Client: The target is a metal-binding protein from Acetobacteraceae, with this sequence: MNDLPARTPEESQVERPALHICVTCLRPDPDGVPLGRTLYETLCDRADAGHVILQPVLCLAACGSGCTATISMPGKWAWLLGHLDPAKADDLLTYAGLYAASKTGAVMPSKRPSSLNDMILGRFPALLPTSQEPT

The starting design is an 80-residue minibinder: GLERKLKRKIERLGRVGNSPAAQLQFLVVAHKMLQKGDPRKVVDDTISMLEEELKKHPNSEAIKYFLSIFRSGMYLEMPQ

Structure prediction before any mutation:
């Protein structure tokens, strides 16, 4: 019977999925806010803080596919996401939950919100986890 | 262009190590180059840049990891 720390550390080590949102994508007007910034801010306003990590990033190469983001979690495939916009924020948060529940990080297309049918632009290998803060 | 961006992302990866943002930014640029160009040339160039950066950071887990991924032939076998 292993009632001691092994259960607790593994449960506490099940981290949240991370969404890295490109905040420079799709600036239709030089004086306007990029759509990716709006998406990021909408996600921050709507997300349950305990369920997803939201990080802004400067995405330099993928703006031609709409607003872009990545999703990752230790030990799982990571994905490049495109064709996003601020109206899809709630559906993206639903997807993040499904991703987190998936052991491999793969989510069947039929299980995703239908607004996200064309979201997946690419698959990445699992990231190396960070083991300590940069100094 | 994209090649200069790739080099900068690899250099950042060498400096900051296993940062998720640094890894993802590298992977995104590499992905775009694989879509636009000759995959064999992109893979070879990426390996060369990673090898060069490994000399500056010989103990980098992240650089070693991505070297093994690109050397495996994985990106030459995948649809672009």
């Amino acid at each position: 019977m292993n009632d001691l720390p092994a259960r607790t550390p593994e449960e506490s080590q099940v981290e949240r999925p991370a969404l890295h949102i490109c905040v420079t994508c799709l600036r239709p007007d030089p004086d306007g806010v990029p759509l990716g910034r709006t998406l990021y801010e909408t996600l921050c306003d709507r997300a349950d803080a305990g369920h997803v990590i939201l990080q802004p990033v400067l995405c330099l190469a993928a703006c031609g596919s709409g607003c872009t983001a990545t999703i990752s979690m230790p030990g799982k495939w990571a994905w490049l996401l495109g064709h996003l916009d601020p109206a899809k924020a709630d559906d993206l948060l639903t997807y993040a939950g499904l991703y987190a529940a998936s052991k491999t990080g793969a989510v069947m297309p039929s299980k995703r919100p239908s607004s996200l049918n064309d979201m997946i632009l690419g698959r990445f290998p699992a990231l190396l986890p960070t083991s300590q803060e940069p100094t | 262009g994209l090649e200069r961006k790739l080099k900068r992302k690899i250099e950042r990866l060498g400096r900051v190590g296993n940062s998720p943002a640094a890894q993802l930014q590298f992977l995104v640029v590499a992905h775009k180059m694989l879509q636009k160009g000759d995959p064999r040339k992109v893979v070879d160039d990426t390996i060369s840049m990673l090898e060069e950066e490994l000399k500056k950071h010989p103990n980098s887990e992240a650089i070693k990891y991505f070297l093994s991924i690109f050397r495996s032939g994985m990106y030459l076998e995948m649809p672009q």

How does it sit on the target?

Consultant: Every complex here is a computed model, and every binding outcome is predicted rather than measured. The binder lays helix 2 against the target's strands and neighboring loops. From that helix, L24 nestles among target H20, T70, F124 and L127, while binder L27, V28 and H31 also meet target F124. Binder Q23 and H31 hydrogen-bond to the backbone of target L128 and L121, respectively.

Binder N18, in a loop, bonds to the backbone of target P129. From helix 4, Y65 bonds to the backbone of target A126, and I69 rests on target P125. Elsewhere, binder K9 and K32 lean on target L60 and A61. Each trial alters the template, meaning the best design so far, and every change names a binder residue.

Client: In the first trial, does E61L+Y65W sacrifice binding strength?

Consultant: Yes, predicted strength drops. In the template, binder E61 only grazes target L128, whereas Y65 lies against it and bonds to target A126. The variant has no reliable placement, so its contacts are unknown. Tryptophan is bulkier than tyrosine and lacks its hydroxyl, which may matter, but this trial cannot separate the changes.

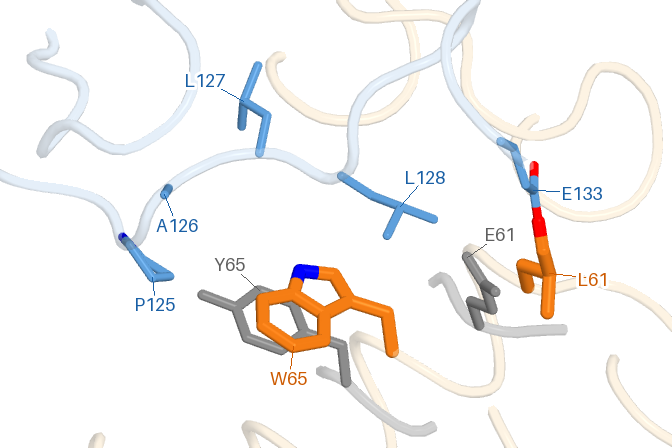
Y65W and E61L near target P125, A126, L127, L128 and E133, with old side chains gray, new ones orange and target residues blue. In every panel, a dashed line is a polar contact in that particular model; the discussion ignores those that don't recur across predictions.

Client: If we swap in H31V+E61Q, does the binder hold on any differently?

Consultant: Yes, it is predicted to lose some hold. Valine keeps the contact with target F124 but cannot make histidine's hydrogen bond to target L121, although binder Q35 picks up a bond there. At binder position 61, glutamine skims target L128 just as glutamate does. The short, branched valine may fill its site less well.

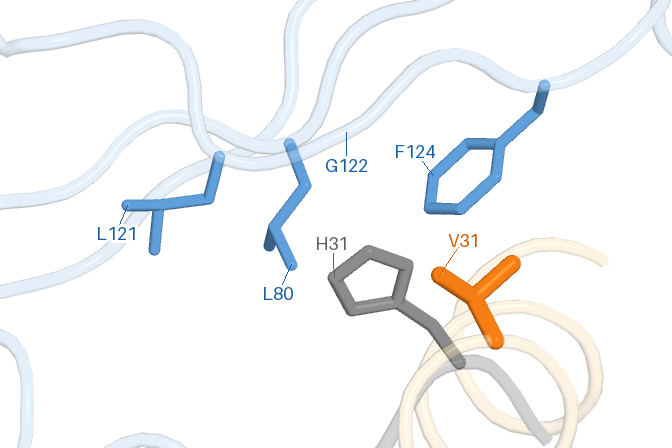
H31V beside target L80, L121, G122 and F124.

Client: What's the binding verdict on Q23M+L24M?

Consultant: Unfavorable: weaker predicted binding, with no dependable pose. Methionine cannot reproduce the bond from binder Q23 to the backbone of target L128, and at position 24 it puts a more flexible chain where leucine fits against target F124 and L127. Either could be responsible.

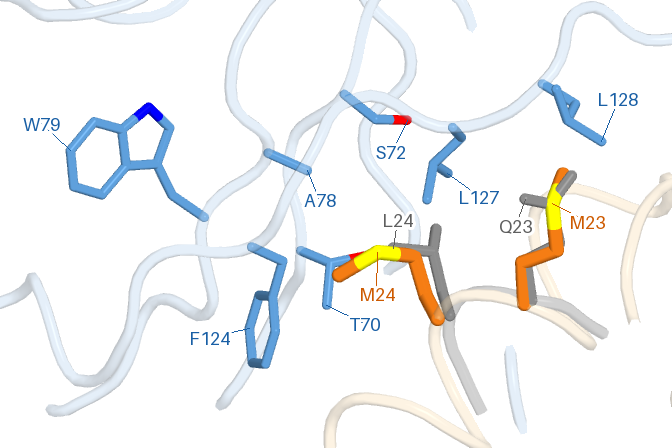
L24M and Q23M with target T70, F124, L127 and L128.

Client: Assuming L24Y were built, would it beat the template at binding?

Consultant: Probably not; it is expected to fall far short. The model no longer settles on a placement. Tyrosine's long, rigid ring and polar tip probably fit poorly in the space that leucine occupies between target H20, T70, F124 and L127.

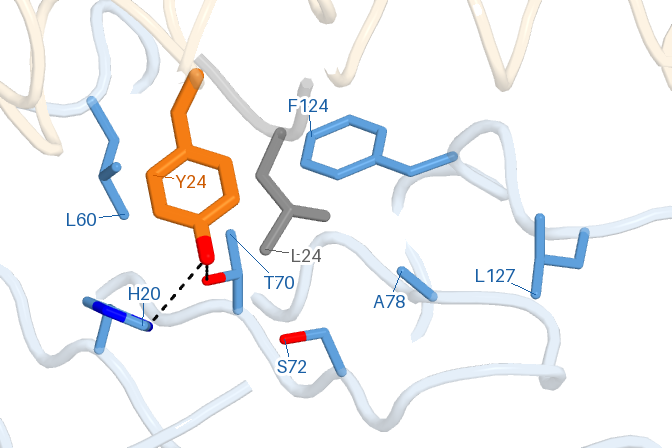
L24Y among target H20, L60, T70, F124 and L127.

Client: Does N18I+L24K cost binding strength?

Consultant: Yes, the predicted loss is large, and the pose becomes uncertain. Isoleucine lacks the amide that lets binder N18 bond to target P129. Lysine brings a charge into the largely nonpolar surroundings of binder L24, where shedding water would be costly. Both are plausible causes.

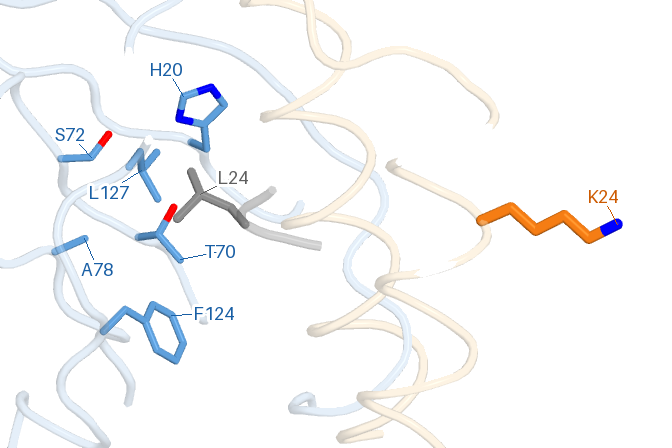
L24K, laid onto the template's pose, among target H20, T70, F124 and L127.

Client: With Y65L swapped in, does the binder's hold differ?

Consultant: Yes, its modeled hold is far weaker, and no trustworthy pose remains. Leucine is still hydrophobic, but it has neither a hydroxyl for the backbone of target A126 nor a broad ring to lay against target L128. Nonpolar character alone seems insufficient here.

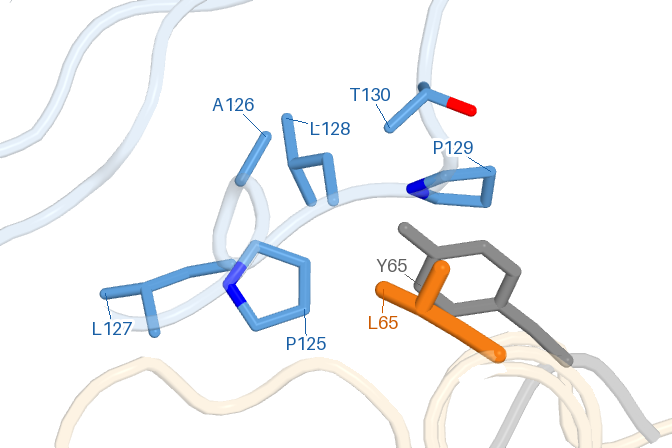
Y65L alongside the target loop from P125 to T130.

Client: What's the verdict on L2P+E61L?

Consultant: Indifferent: no real difference in predicted binding, so the starting design remains the template. Binder position 2 makes no lasting target contact as leucine or proline, and position 61 only brushes target L128 either way. This suggests that Y65W is the costly half of the first trial.

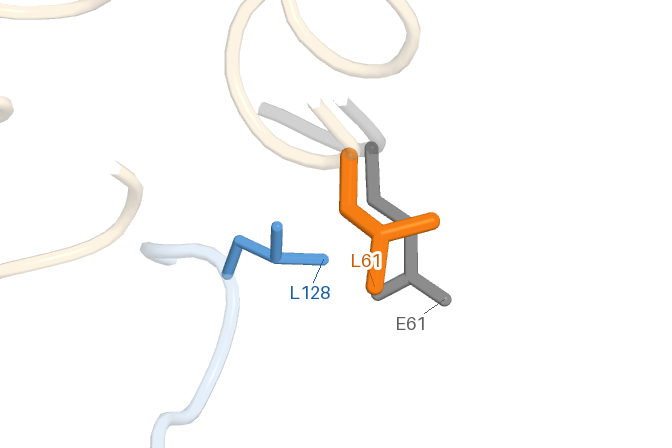
E61L next to target L128.

Client: If A21V were built, would it outdo the template?

Consultant: Most likely, yes, by a wide predicted margin, and it becomes the template. Alanine and valine both make only glancing contact with target H20 and V57, while binder V28 gains packing against target L60. The larger side chain may subtly reseat helix 2, but these contacts do not fully explain so large a gain.

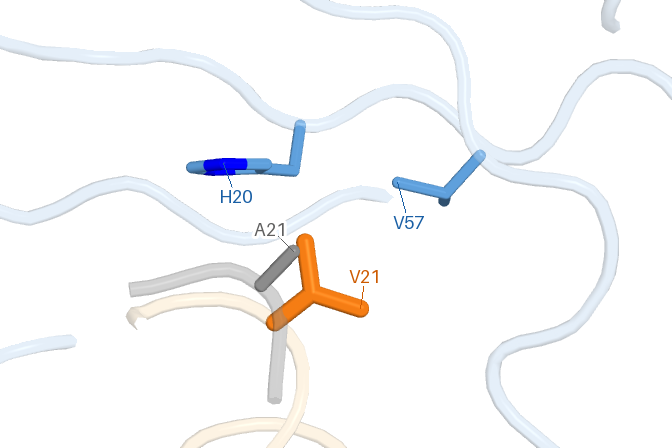
A21V beside target H20 and V57.

Client: On the template carrying A21V, does L24S sacrifice strength?

Consultant: Yes, computed strength falls sharply. Leucine's snug fit dwindles to faint contacts with target T70, F124 and L127, and serine does not reach target H20. Binder K32 also comes away from target A61. A small polar residue apparently leaves this site underfilled.

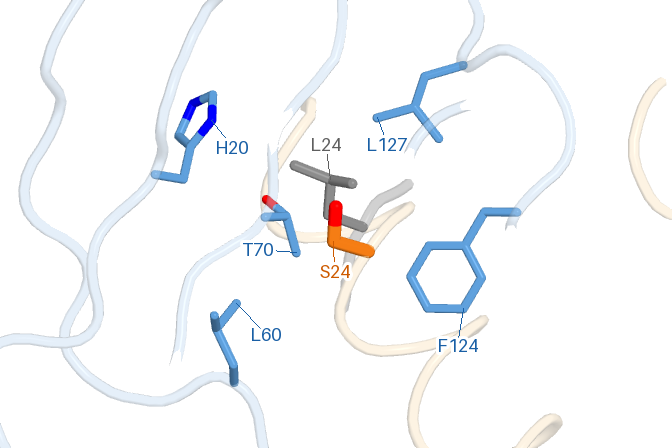
L24S among target H20, L60, T70, F124 and L127.

Client: If we put in Y65F, does the binder grip any differently?

Consultant: Yes, its predicted grip loosens. The ring still rests on target L128, but the hydrogen bond to target A126 disappears. Since only the hydroxyl is removed, that bond appears useful. The loss is milder than with leucine on the earlier template, suggesting that the ring contributes too.

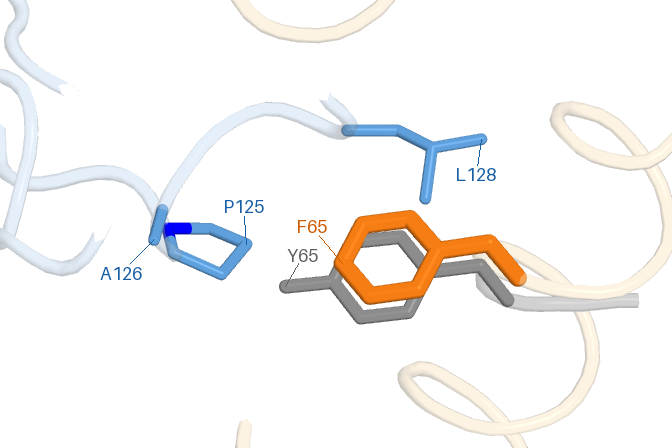
Y65F with target P125, A126 and L128.

Client: How does the verdict come out for N18Y+Y65V?

Consultant: Strongly unfavorable: much weaker predicted binding, without a credible pose. In the template, binder N18 lies against target L128 and T130 and bonds to P129, while binder Y65 bonds to the same loop at A126. Replacing both probably loosens two attachments at once, though their shares are unknown.

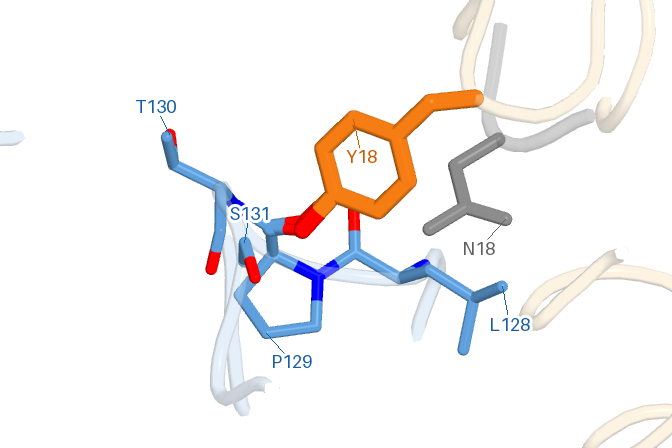
N18Y near target L128, P129, T130 and S131.

Client: Would a binder built with Y75D beat the template?

Consultant: Probably not; they are predicted to be even, and the template stays. Tyrosine only skims target R123, F124 and P125, and aspartate still skims R123 and P125. Binder M74 loses its packing on target P125. Placing a negative charge near target R123 does not produce a salt bridge here.

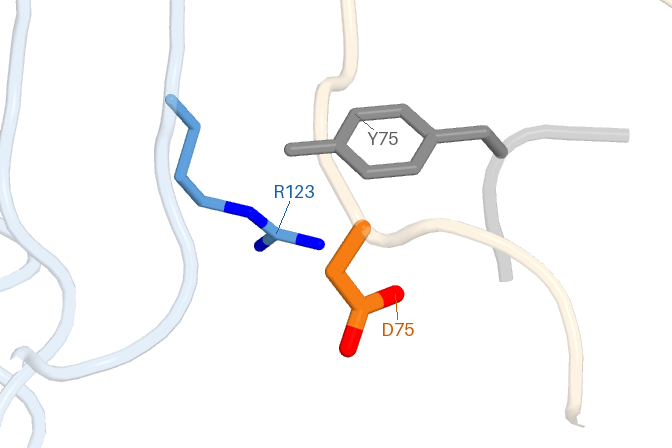
Y75D near target R123, with the old binder laid onto the new pose.

Client: Does V28A+Q35K give up binding strength?

Consultant: No, predicted strength improves, and both changes join the template. Valine at binder position 28 touches target L60 and F124, whereas alanine keeps only L60. Position 35 has no persistent target contact before or after. Alanine may ease crowding or favor the helix, but the contacts do not explain the gain or show which change supplies it.

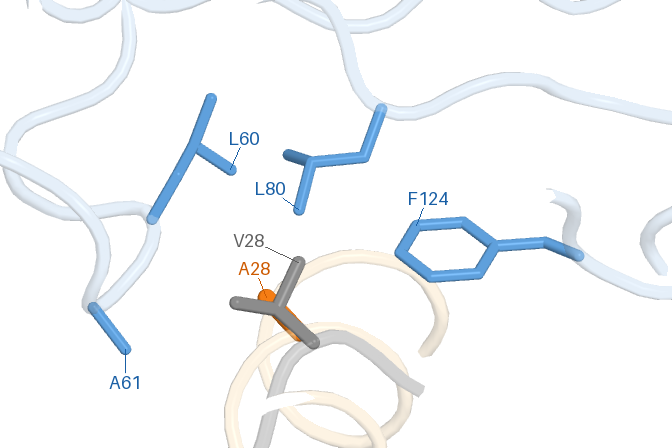
V28A with target L60, A61, L80 and F124.

Client: Does swapping in F66Y alter the hold?

Consultant: Not really; the computed hold is about the same, and the change is not kept. Phenylalanine grazes target P125, and tyrosine extends that light contact along A126, L127 and L128. Coming near more residues seems to add little without close packing or a hydrogen bond.

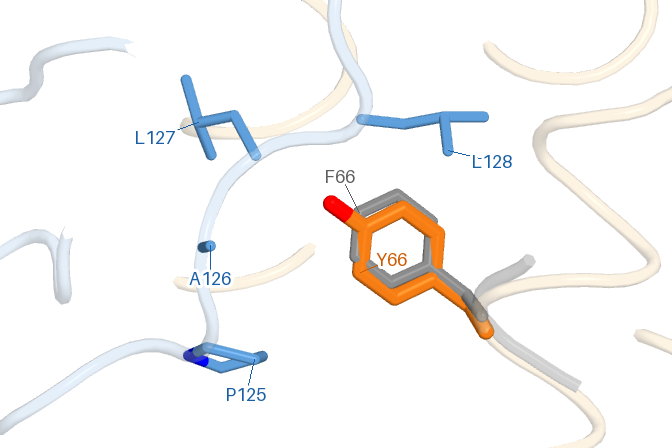
F66Y alongside target P125, A126, L127 and L128.

Client: What's the binding verdict on H31L+V43A?

Consultant: Favorable: stronger predicted binding, so both are carried forward. Leucine retains histidine's packing against target L80 and F124 but gives up the backbone bond to target L121, which binder K35 now makes. Binder E77 gains a salt bridge with target R123, and binder M78 bonds to that residue backbone to backbone. Meanwhile, binder P20 and M74 lose contact with target T130 and P125, respectively.

Leucine may suit this nonpolar patch better than histidine or the shorter valine. Binder position 43 has no stable target contact in either form, but an indirect contribution from V43A remains possible.

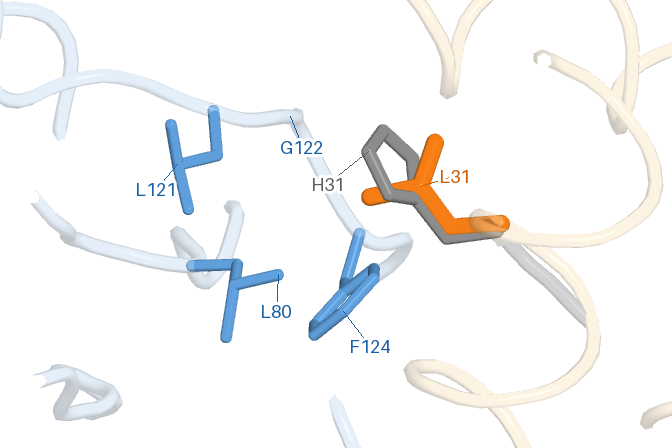
H31L beside target L80, L121, G122 and F124.

Client: Assuming V21H+M78H were built, would it beat this template?

Consultant: Probably not; it is predicted to fall well short. Histidine at binder position 21 still meets target V57, and binder P20 regains target T130. At binder position 78, however, the packing on target F124 and P125 and the backbone bond to R123 give way to a faint touch on R123. That loss is a likely cause, although V21H may also hurt.

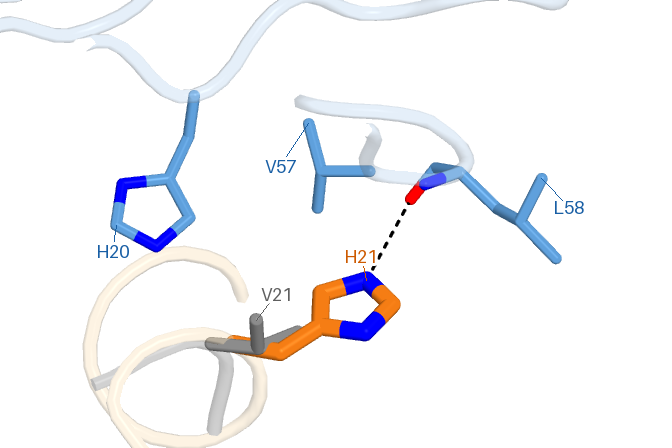
V21H near target H20, V57 and L58.

Client: Does Q23V sacrifice binding strength?

Consultant: Yes, a great deal in the prediction, and the binder's placement becomes unreliable. Glutamine lies along target L127 and L128 and bonds to the backbone of L128. Valine is shorter, has no polar group and is less suited to a helix. Alongside the earlier methionine variant, this suggests that the site rewards both reach and hydrogen bonding.

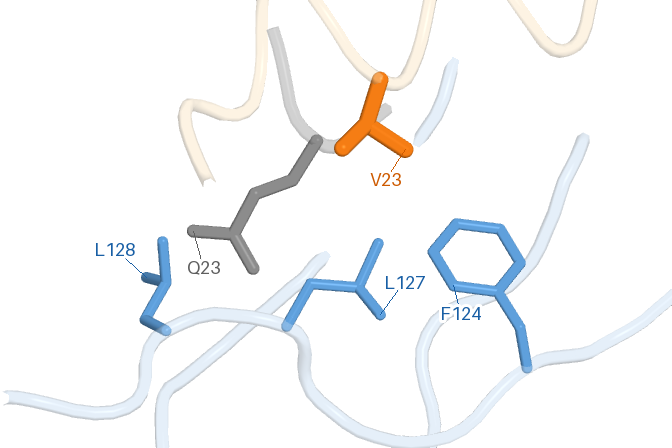
Q23V with target F124, L127 and L128.

Client: If we swap in E61F, does the binder hold on differently?

Consultant: Not really; predicted binding is level, so the template is retained. Glutamate's slight contact with target L128 is replaced by ring packing against target E133. Binder P20 also meets target T130, and binder E77 adds a backbone hydrogen bond with target R123. These added contacts bring no evident benefit.

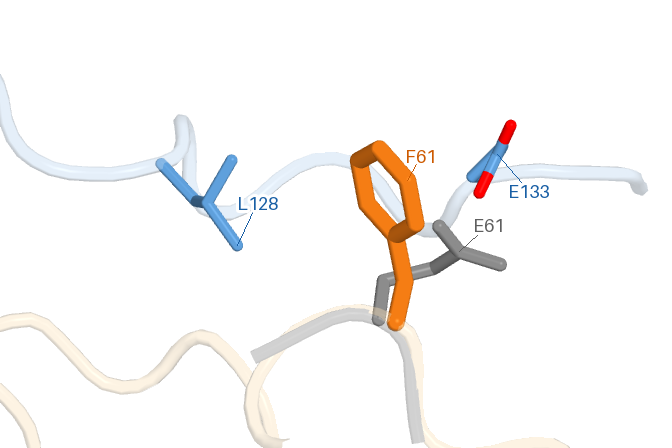
E61F near target L128 and E133.

Client: What's the verdict on L27I+E77F?

Consultant: Very unfavorable: far weaker predicted binding. Isoleucine keeps leucine's contact with target F124 but loses P125. Phenylalanine forfeits the salt bridge to target R123, leaving a backbone hydrogen bond, and binder Q25 loses its bond to target C59. New packing by binder L31 on target G122 and binder M78 on target R123 apparently cannot compensate. Altered branching, lost charge or both could be responsible.

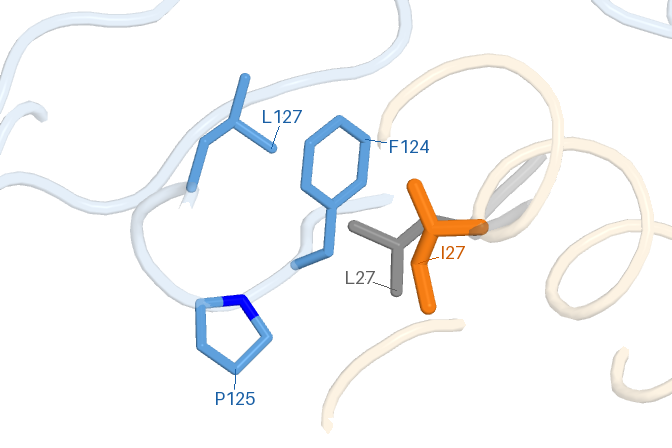
L27I beside target F124, P125 and L127.

Client: Which design ranks best overall?

Consultant: The template carrying A21V+V28A+H31L+Q35K+V43A, which is predicted to bind far better than the start and has a confidently modeled interface. Its sequence is: GLERKLKRKIERLGRVGNSPVAQLQFLAVALKMLKKGDPRKVADDTISMLEEELKKHPNSEAIKYFLSIFRSGMYLEMPQ

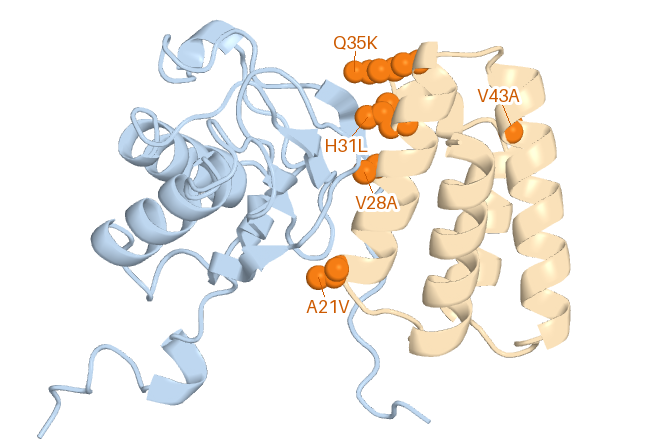
The whole final complex, with the target pale blue, the binder pale orange and side chains that differ from the start as orange spheres.

Client: What does this target want from a binder?

Consultant: The predictions favor well-fitted nonpolar side chains around target F124 and P125: leucines at binder positions 24, 27 and 31, supported by I69 and M78. They also favor valine at binder position 21, beside target V57, the only gain traced to a single change. Alanine at binder position 28 sits against target L60, though its support comes from a paired change.

Around that patch, the favored design offers polar groups to the target's backbone. Binder Q23 bonds to target L128 and binder Y65 to target A126, and single changes at either lower predicted binding. Binder N18, Q25, K32 and K35 add further backbone bonds, and E77 pairs its charge with target R123, but their individual worth is not isolated.

Binder positions 2, 61, 66 and 75 appear to tolerate substitution without gaining from it. The predictions argue against making binder position 24 aromatic, charged or small and polar, and against stripping the amide from Q23 or the hydroxyl and ring from Y65. More tentatively, they favor leaving binder L27, E77 and M78 as they are.